# Tuning a nanobody against RsmD

A tryptophan in a loop near the target's C-terminus is the landmark of this site, which also takes in several strands and a proline-bearing loop. The target is the bacterial 16S rRNA (guanine(966)-N(2))-methyltransferase RsmD, and the binder is a 122-residue nanobody. Every structure, gain, loss and tie described here is computed rather than measured.

Target sequence: MRIIAGELRGRRLHRLEGKQTRPTSDRLRETIFNILSFRTRQAVVLDLFAGTGAMAIEALSRGAESAVLVDDSAQAISLIIQNIRAFSLEKKTRVQKWDIAQNLNFLRHDRPLFNLVFMDPPYNRNMIGPTLHHLLQSASLAAQACIVVEHSVLEPICFDHPEFELYDQRTYGKTKVSFLSFNPSWPLGHDQA

Starting nanobody: EVQLVESGGGLVQPGGSLRLSCAASGFFFSYSSLSWVRQAPGKGLEWIGRIFSNGKAKYNPSLESLVTISRDNSKNTLYLQMNSLRAEDTATYYCARAIPWVPPTSWDSFYWGQGTTVTVSS

This is the structural model for those sequences.
Amino acid sequence: MRIIAGELRGRRLHRLEGKQTRPTSDRLRETIFNILSFRTRQAVVLDLFAGTGAMAIEALSRGAESAVLVDDSAQAISLIIQNIRAFSLEKKTRVQKWDIAQNLNFLRHDRPLFNLVFMDPPYNRNMIGPTLHHLLQSASLAAQACIVVEHSVLEPICFDHPEFELYDQRTYGKTKVSFLSFNPSWPLGHDQA
Amino acid sequence: EVQLVESGGGLVQPGGSLRLSCAASGFFFSYSSLSWVRQAPGKGLEWIGRIFSNGKAKYNPSLESLVTISRDNSKNTLYLQMNSLRAEDTATYYCARAIPWVPPTSWDSFYWGQGTTVTVSS
Repeated sequence: MRIIAGELRGRRLHRLEGKQTRPTSDRLRETIFNILSFRTRQAVVLDLFAGTGAMAIEALSRGAESAVLVDDSAQAISLIIQNIRAFSLEKKTRVQKWDIAQNLNFLRHDRPLFNLVFMDPPYNRNMIGPTLHHLLQSASLAAQACIVVEHSVLEPICFDHPEFELYDQRTYGKTKVSFLSFNPSWPLGHDQA
Repeated sequence: EVQLVESGGGLVQPGGSLRLSCAASGFFFSYSSLSWVRQAPGKGLEWIGRIFSNGKAKYNPSLESLVTISRDNSKNTLYLQMNSLRAEDTATYYCARAIPWVPPTSWDSFYWGQGTTVTVSS
């Protein structure tokens, strides 16, 4: 597993011993960031279910301003910290061990608001809808925030919050990536009458 | 490519009713919100309302009693029902969708249809 573009291009991530970087994971990350294009510049990133931190670190390499990386696994948190130190990203990052399934209340006062969110929840555990609900309740998202959801083809994108809109979806074997936009209101005075 | 095509405009007498349609393609209509906007001759754009993916709508308070926005997700079609029409409702009517990730700081931040013209005249 390696950083594909930006300031950290070609650098390798630490991973659990005995595991190898799967080519599909690097290829999928490249595709996601090609679709995101220049939207990573100065982004305020939230990486939910962060794992190794690859998504947030790739965004930072491509010019993101900051990232908050969240995982409920102590093993994942240790690995994220190791990678953050290896790349000298401490000043741009905050690492939080948190049970995302319960809530995201620790984000309620986070500033600046997040405009780029990555979600890679465990597949087929019905986590997408509840996590989007927790994001909405946290009041931590900027208007027009992009939410990138990695999920199984067996778990269709479905959510009850019309503030989230689906604008792109790609399929890569058994994996789908859905690109949502957070549109709670139009800030133009016209929508407010 | 996002496409929005309005239809159903025409000449109608005062007090009449009219239903406009907007055929949509090139995006995930069922997961998107859309708006109706109008422009009377010589005037600026006036927002009519926004309908969310769940079918709930928010209206310009000055028009709320005159209009109903609905959608048919199986046909990718947005509707505007107008009742008790008056001469001041003469306008070109547009459907519009905010461009994803573009800050909506001006009407330039929207996809637009070509519009359909409604003339209310005796």

Numbering runs sequentially along each chain, with no antibody scheme. Target residues are always labelled as such, and all others belong to the binder. At the start, S35, R50, A98 and F110 surround that tryptophan, target W186. CDR1 lies along target E165 to D168, CDR2 covers target P162, and CDR3 reaches target Q144 and Y167. Each variant is made from the running best and compared with it.

## CDR3 and the CDR1 strand contact

With W107Q, the binder is expected to bind about as tightly as before. In CDR3, W107 rests against target H190, whereas glutamine finds no lasting partner. Y31 also loses its hydrogen bond to the target I157 backbone, and W47 and P104 lose contact with target D191 and Q144, respectively. These contacts appear dispensable, and the starting design remains the running best.

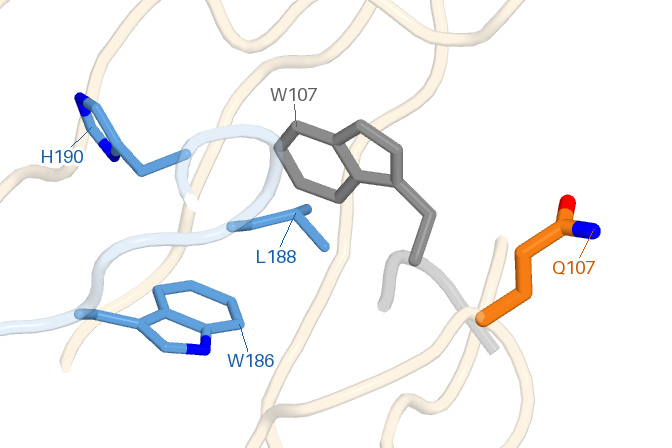
W107Q near target W186, L188 and H190, with the old side chain gray, the new one orange and target residues blue. Throughout, dashed lines are the polar contacts of just the one model drawn; the text follows the consensus of the predictions, so the two can differ.

The P104L variant is predicted to leave the binder better able to bind the target. Leucine meets the same target residues as the CDR3 proline, Q144 and P187. The I99 backbone gains a hydrogen bond to target Q144, while Y31 loses its bond to target I157. A larger hydrophobic side chain on a freer backbone may help the loop settle. P104L is carried forward.

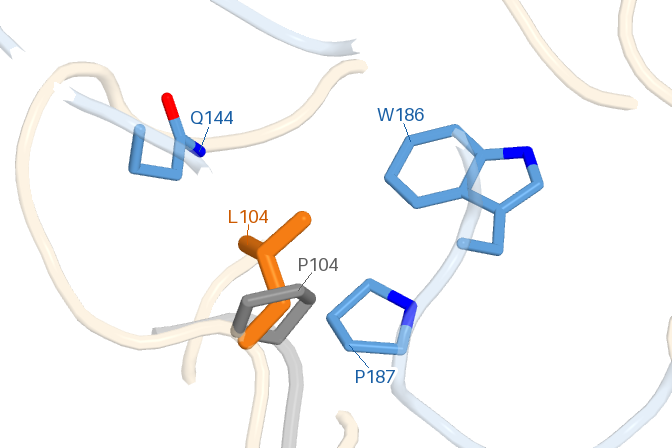
P104L beside target Q144, W186 and P187.

Engagement of the target by the Y31E variant is predicted to weaken. Both versions of this CDR1 residue lie against target F159 and L166 and form a backbone-to-backbone hydrogen bond with the latter. The contacts alone do not explain the loss, though a carboxylate plausibly suits these hydrophobic neighbours less than an aromatic ring does. Y31 stays.

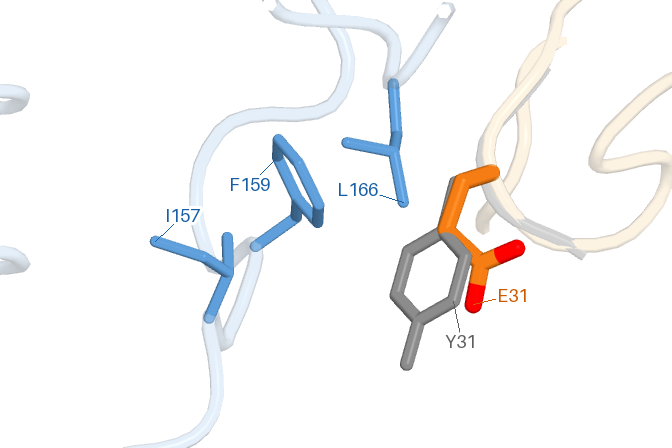
Y31E with target I157, F159 and L166.

Next is W101F. Predicted verdict: neutral. The CDR3 tryptophan contacts target R39, C146, Y167, F179 and S181 and hydrogen-bonds to the target L180 backbone. Phenylalanine gives up that bond and target F179 but adds packing against target A145 and L180, which may compensate in this background. The running best keeps W101.

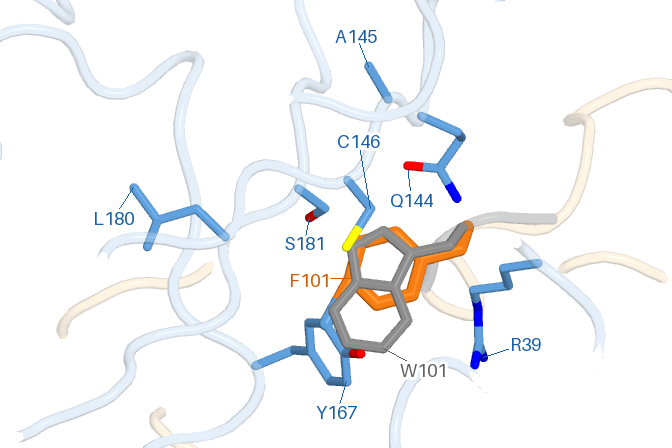
W101F among target R39, A145, C146, Y167, L180 and S181.

## Around target P162, E165 and W186

In the F52W+F110W variant, modelled recognition of the target is far poorer. Position 52 in CDR2 still covers target P162, but position 110 in CDR3 shifts from target W186 to target P187, and R50 stops packing against target N183. The larger rings may fit badly, although neither mutation can be blamed individually. Both are dropped.

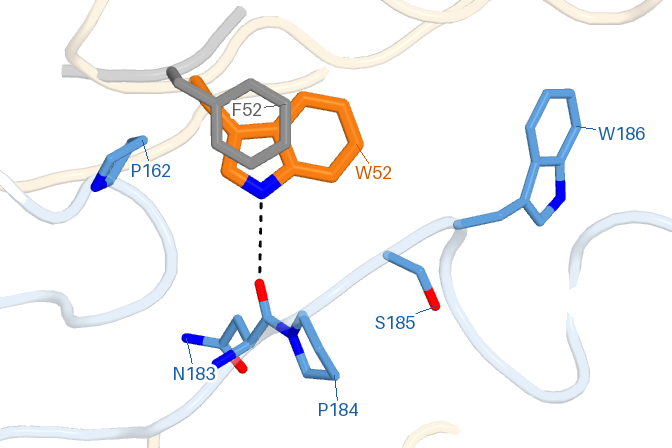
F52W with target P162 and N183 to W186.

The F28L+A98P variant's predicted grip is far looser than the running best's. In CDR1, leucine retains target L166 and Y167 but loses the phenylalanine's contact with target D168. In CDR3, A98 sits against target W186, while proline only grazes target Q144. R50 also loses target W186, and W101 loses target F179. Proline may distort CDR3, but its effect cannot be separated from that of F28L. Neither is kept.

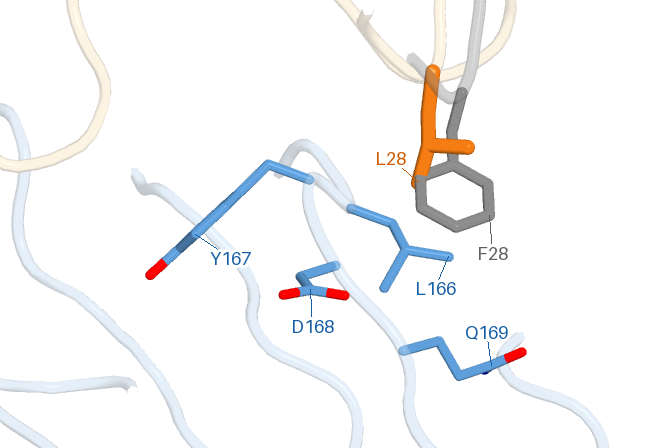
F28L along target L166, Y167, D168 and Q169.

With F52P, the binder is expected to bind far less tightly. Proline still touches target P162, and the P100 backbone even gains a hydrogen bond to target R39, so the contacts offer no clear explanation. Aromatic rings stack well on proline, and this mutation may sacrifice that fit while straining CDR2. F52 stays.

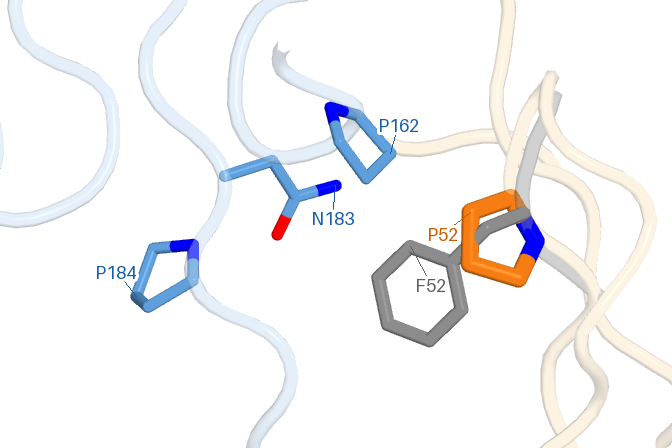
F52P near target P162, N183 and P184.

The S32D+R50N variant is predicted to leave the binder far less able to bind. Beforehand, S32 in CDR1 only brushes target E165 and L166. R50 in CDR2 forms a salt bridge with target E165, hydrogen-bonds to the target N183 backbone, and lies against target N183 and W186. The variant cannot be placed reliably, so its contacts are unknown. Removing a positive charge and adding a negative one near a glutamate could both hurt. The pair is discarded.

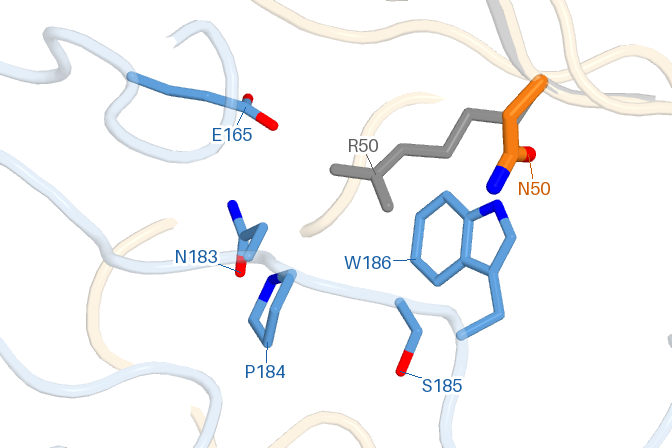
R50N, laid onto the earlier design's pose, with target E165 and N183 to W186.

Computed engagement by the S32Y variant falls sharply. Again, no trustworthy binding arrangement emerges. Since serine makes only glancing contact with target E165 and L166, its value may lie in being small, with too little room here for tyrosine. S32 stays.

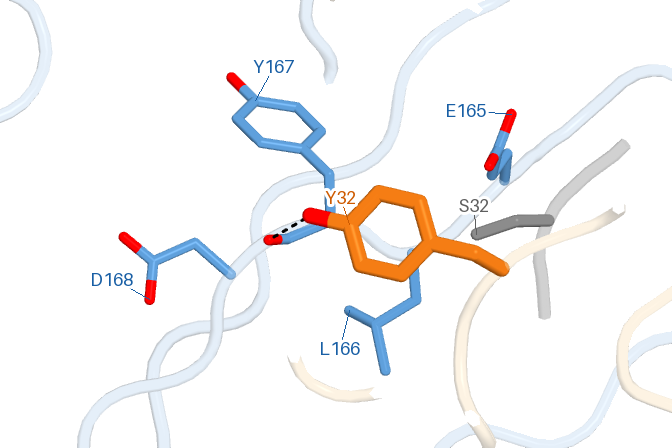
S32Y beside target E165, L166, Y167 and D168.

## The CDR2 tip and the CDR3 rim

Next is S53F+T105D. Predicted verdict: gain. In CDR2, serine scarcely reaches target P162, whereas phenylalanine spreads across target F159, D160, H161 and P162. Position 105 in CDR3 only skims target L188, before and after. The added aromatic packing is the likelier cause, but that is an inference from a double mutation. Both join P104L in the running best.

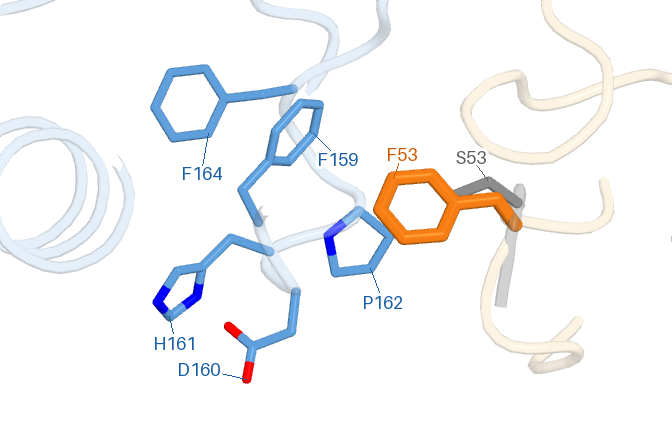
S53F with target F159, D160, H161, P162 and F164.

In the K56S variant, predicted recognition is intact. Neither lysine nor serine at this CDR2 position holds a steady contact with the target, which probably explains why length and charge matter little. The running best is unchanged.

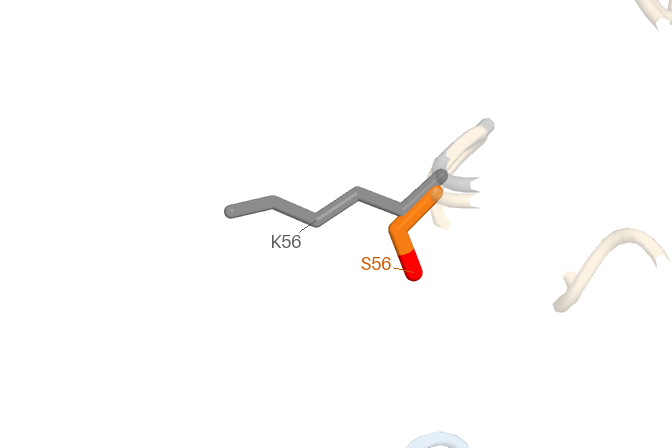
K56S, with no target residue close enough to draw.

The V102Q variant's modelled grip is about the same as before. The V102 backbone in CDR3 hydrogen-bonds to target Q144, while glutamine makes only marginal contact there. That bond seems to contribute little on balance, and V102 is retained.

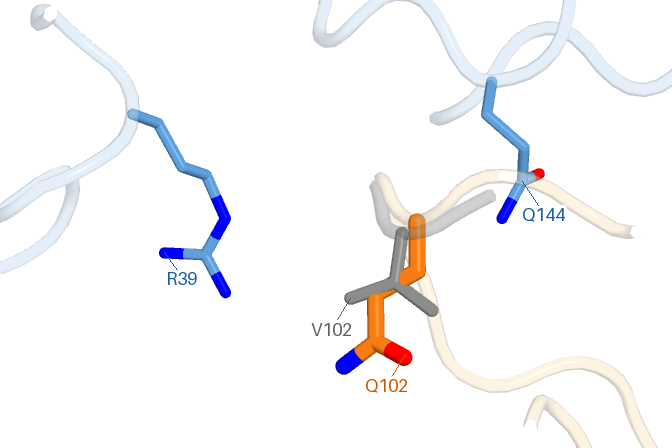
V102Q near target R39 and Q144.

With N54I, the binder is expected to bind much less tightly. Both residues touch target P162, so the contacts leave the drop unexplained. Asparagine can adopt turn conformations that a beta-branched isoleucine resists, and the CDR2 tip may depend on one. N54 stays.

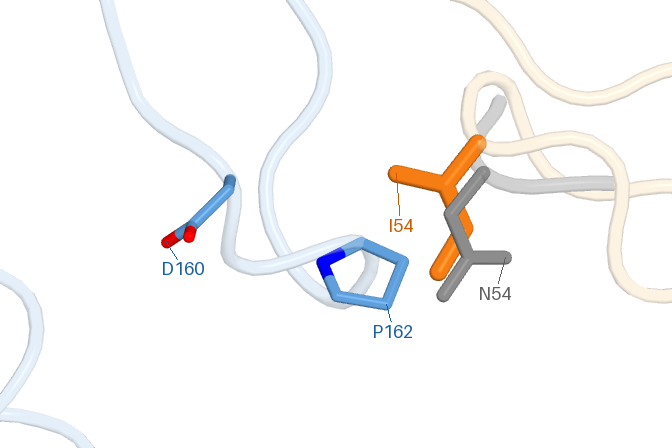
N54I beside target D160 and P162.

## CDR3 against the target's strands

The W101Y variant is predicted to leave the binder less able to bind. Tyrosine keeps the packing against target R39, C146, Y167, L180 and S181, but loses target F179 and the hydrogen bond to the target L180 backbone. Elsewhere, W47 parts from target D191, and the A98 backbone loses its hydrogen bond to target Y167. The smaller ring may seat CDR3 less well. It is not adopted.

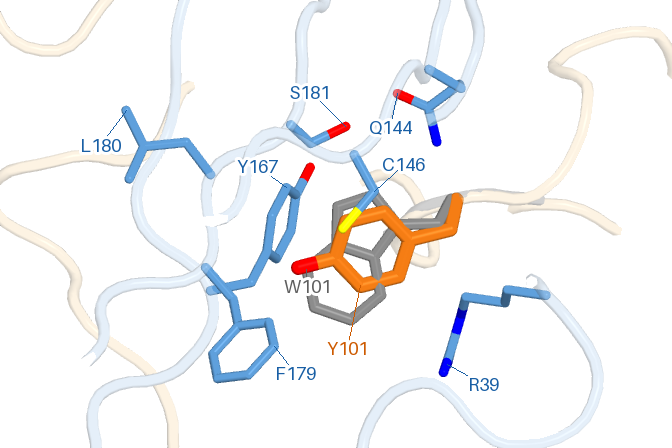
W101Y among target R39, C146, Y167, F179, L180 and S181.

Engagement by the W101F variant, now made with S53F+T105D present, is predicted to wane. Phenylalanine again loses target F179 and the bond to target L180, though its backbone gains a hydrogen bond to target R39. The same mutation is neutral in the earlier background, so those losses cannot be the whole explanation. Here, as with tyrosine, the bond from A98 to target Y167 also goes, suggesting that the tryptophan's value depends on how the surrounding loop sits. W101 stays.

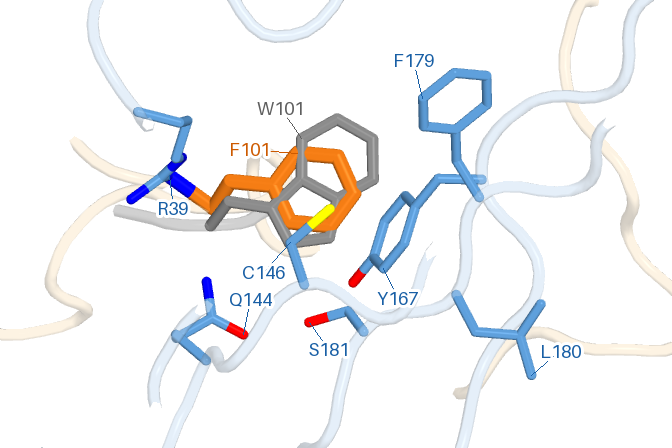
W101F with target R39, C146, Y167, F179, L180 and S181.

## From target F159 to Y167

In the Y31N+R50I variant, computed recognition is far poorer, and no reliable pose is available for reading contacts. The mutations remove the ring that lies on target F159 and L166, along with the arginine that here forms salt bridges with target E165 and D191 and contacts target N183 and W186. Isoleucine cannot replace that charge pairing. Both variants lacking R50 fare very badly, but each carries another mutation, so its importance remains an inference. Neither mutation is kept.

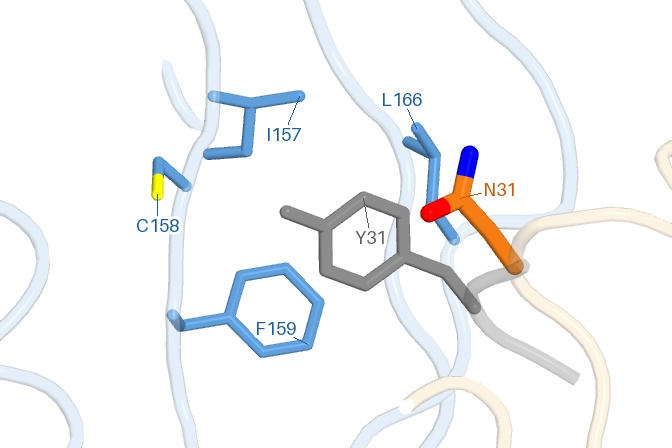
Y31N near target I157, C158, F159 and L166.

The Y31H+F53S variant's predicted grip is looser than before. Histidine preserves the tyrosine's contacts with target F159 and L166, including the backbone hydrogen bond. Serine gives up the packing across target F159 to P162 and merely grazes the proline, while W101 stops packing against target L180. This fits a useful role for F53, although Y31H may share the blame. The running best stands.

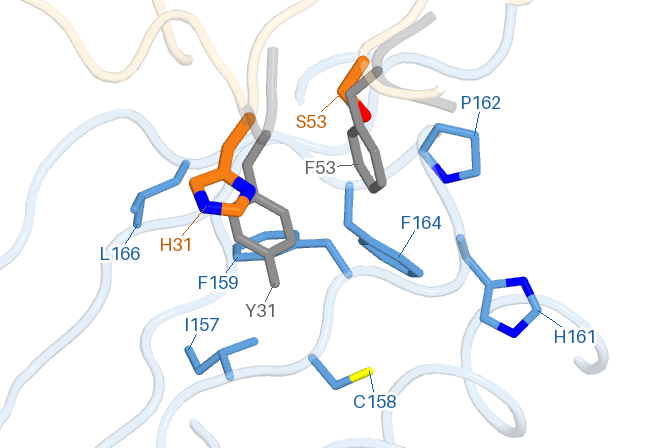
Y31H+F53S with target F159, H161, P162, F164 and L166.

Next is I99R. Predicted verdict: gain. The I99 backbone in CDR3 hydrogen-bonds to target Q144, whereas arginine lacks that bond and only brushes target Y167. Its own contacts do not explain the improvement. Its neighbour A98 gains packing against target W186, so the benefit may come from a small shift of the loop. I99R is carried forward.

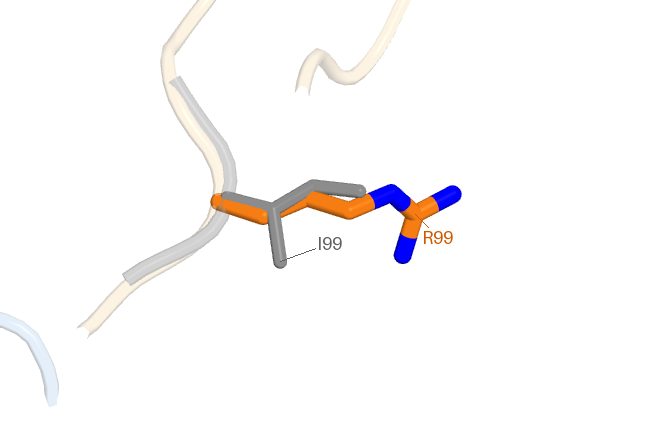
I99R, with no target residue near enough to be shown.

## The interface as a whole

The overall best design is S53F+I99R+P104L+T105D. It is predicted to bind far better than the starting nanobody, and its interface is modelled with confidence.

Final sequence: EVQLVESGGGLVQPGGSLRLSCAASGFFFSYSSLSWVRQAPGKGLEWIGRIFFNGKAKYNPSLESLVTISRDNSKNTLYLQMNSLRAEDTATYYCARARPWVPLDSWDSFYWGQGTTVTVSS

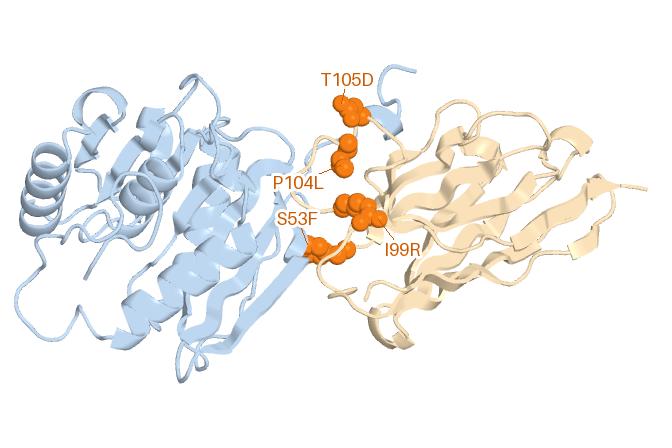
The whole final complex, with the target pale blue, the binder pale orange and side chains that differ from the start as orange spheres.

The predictions favor aromatic side chains over the target's F159 to Q169 stretch: Y31 on target F159 and L166, F52 on target P162, and probably F53 across that loop and F28 along the strand. They also favor a small residue at 32 and asparagine at 54. Target E165 is met by S33, R50 and R97, which argues for keeping hydrogen-bond donors and positive charge around it.

Target W186 is enclosed by S35, R50, A98, L104 and F110, with leucine preferred to proline at 104. Tryptophan is the most dependable ring tested at 101, and arginine is preferred to isoleucine at 99, perhaps indirectly. Positions 56, 102 and 107 tolerate the substitutions tried, while D105 has no demonstrated benefit of its own.

The predictions disfavor glutamate at 31, bulk at 32, proline at 52 and isoleucine at 54. On the less direct evidence of paired mutations, they also argue against replacing R50, putting proline at 98 or enlarging F110.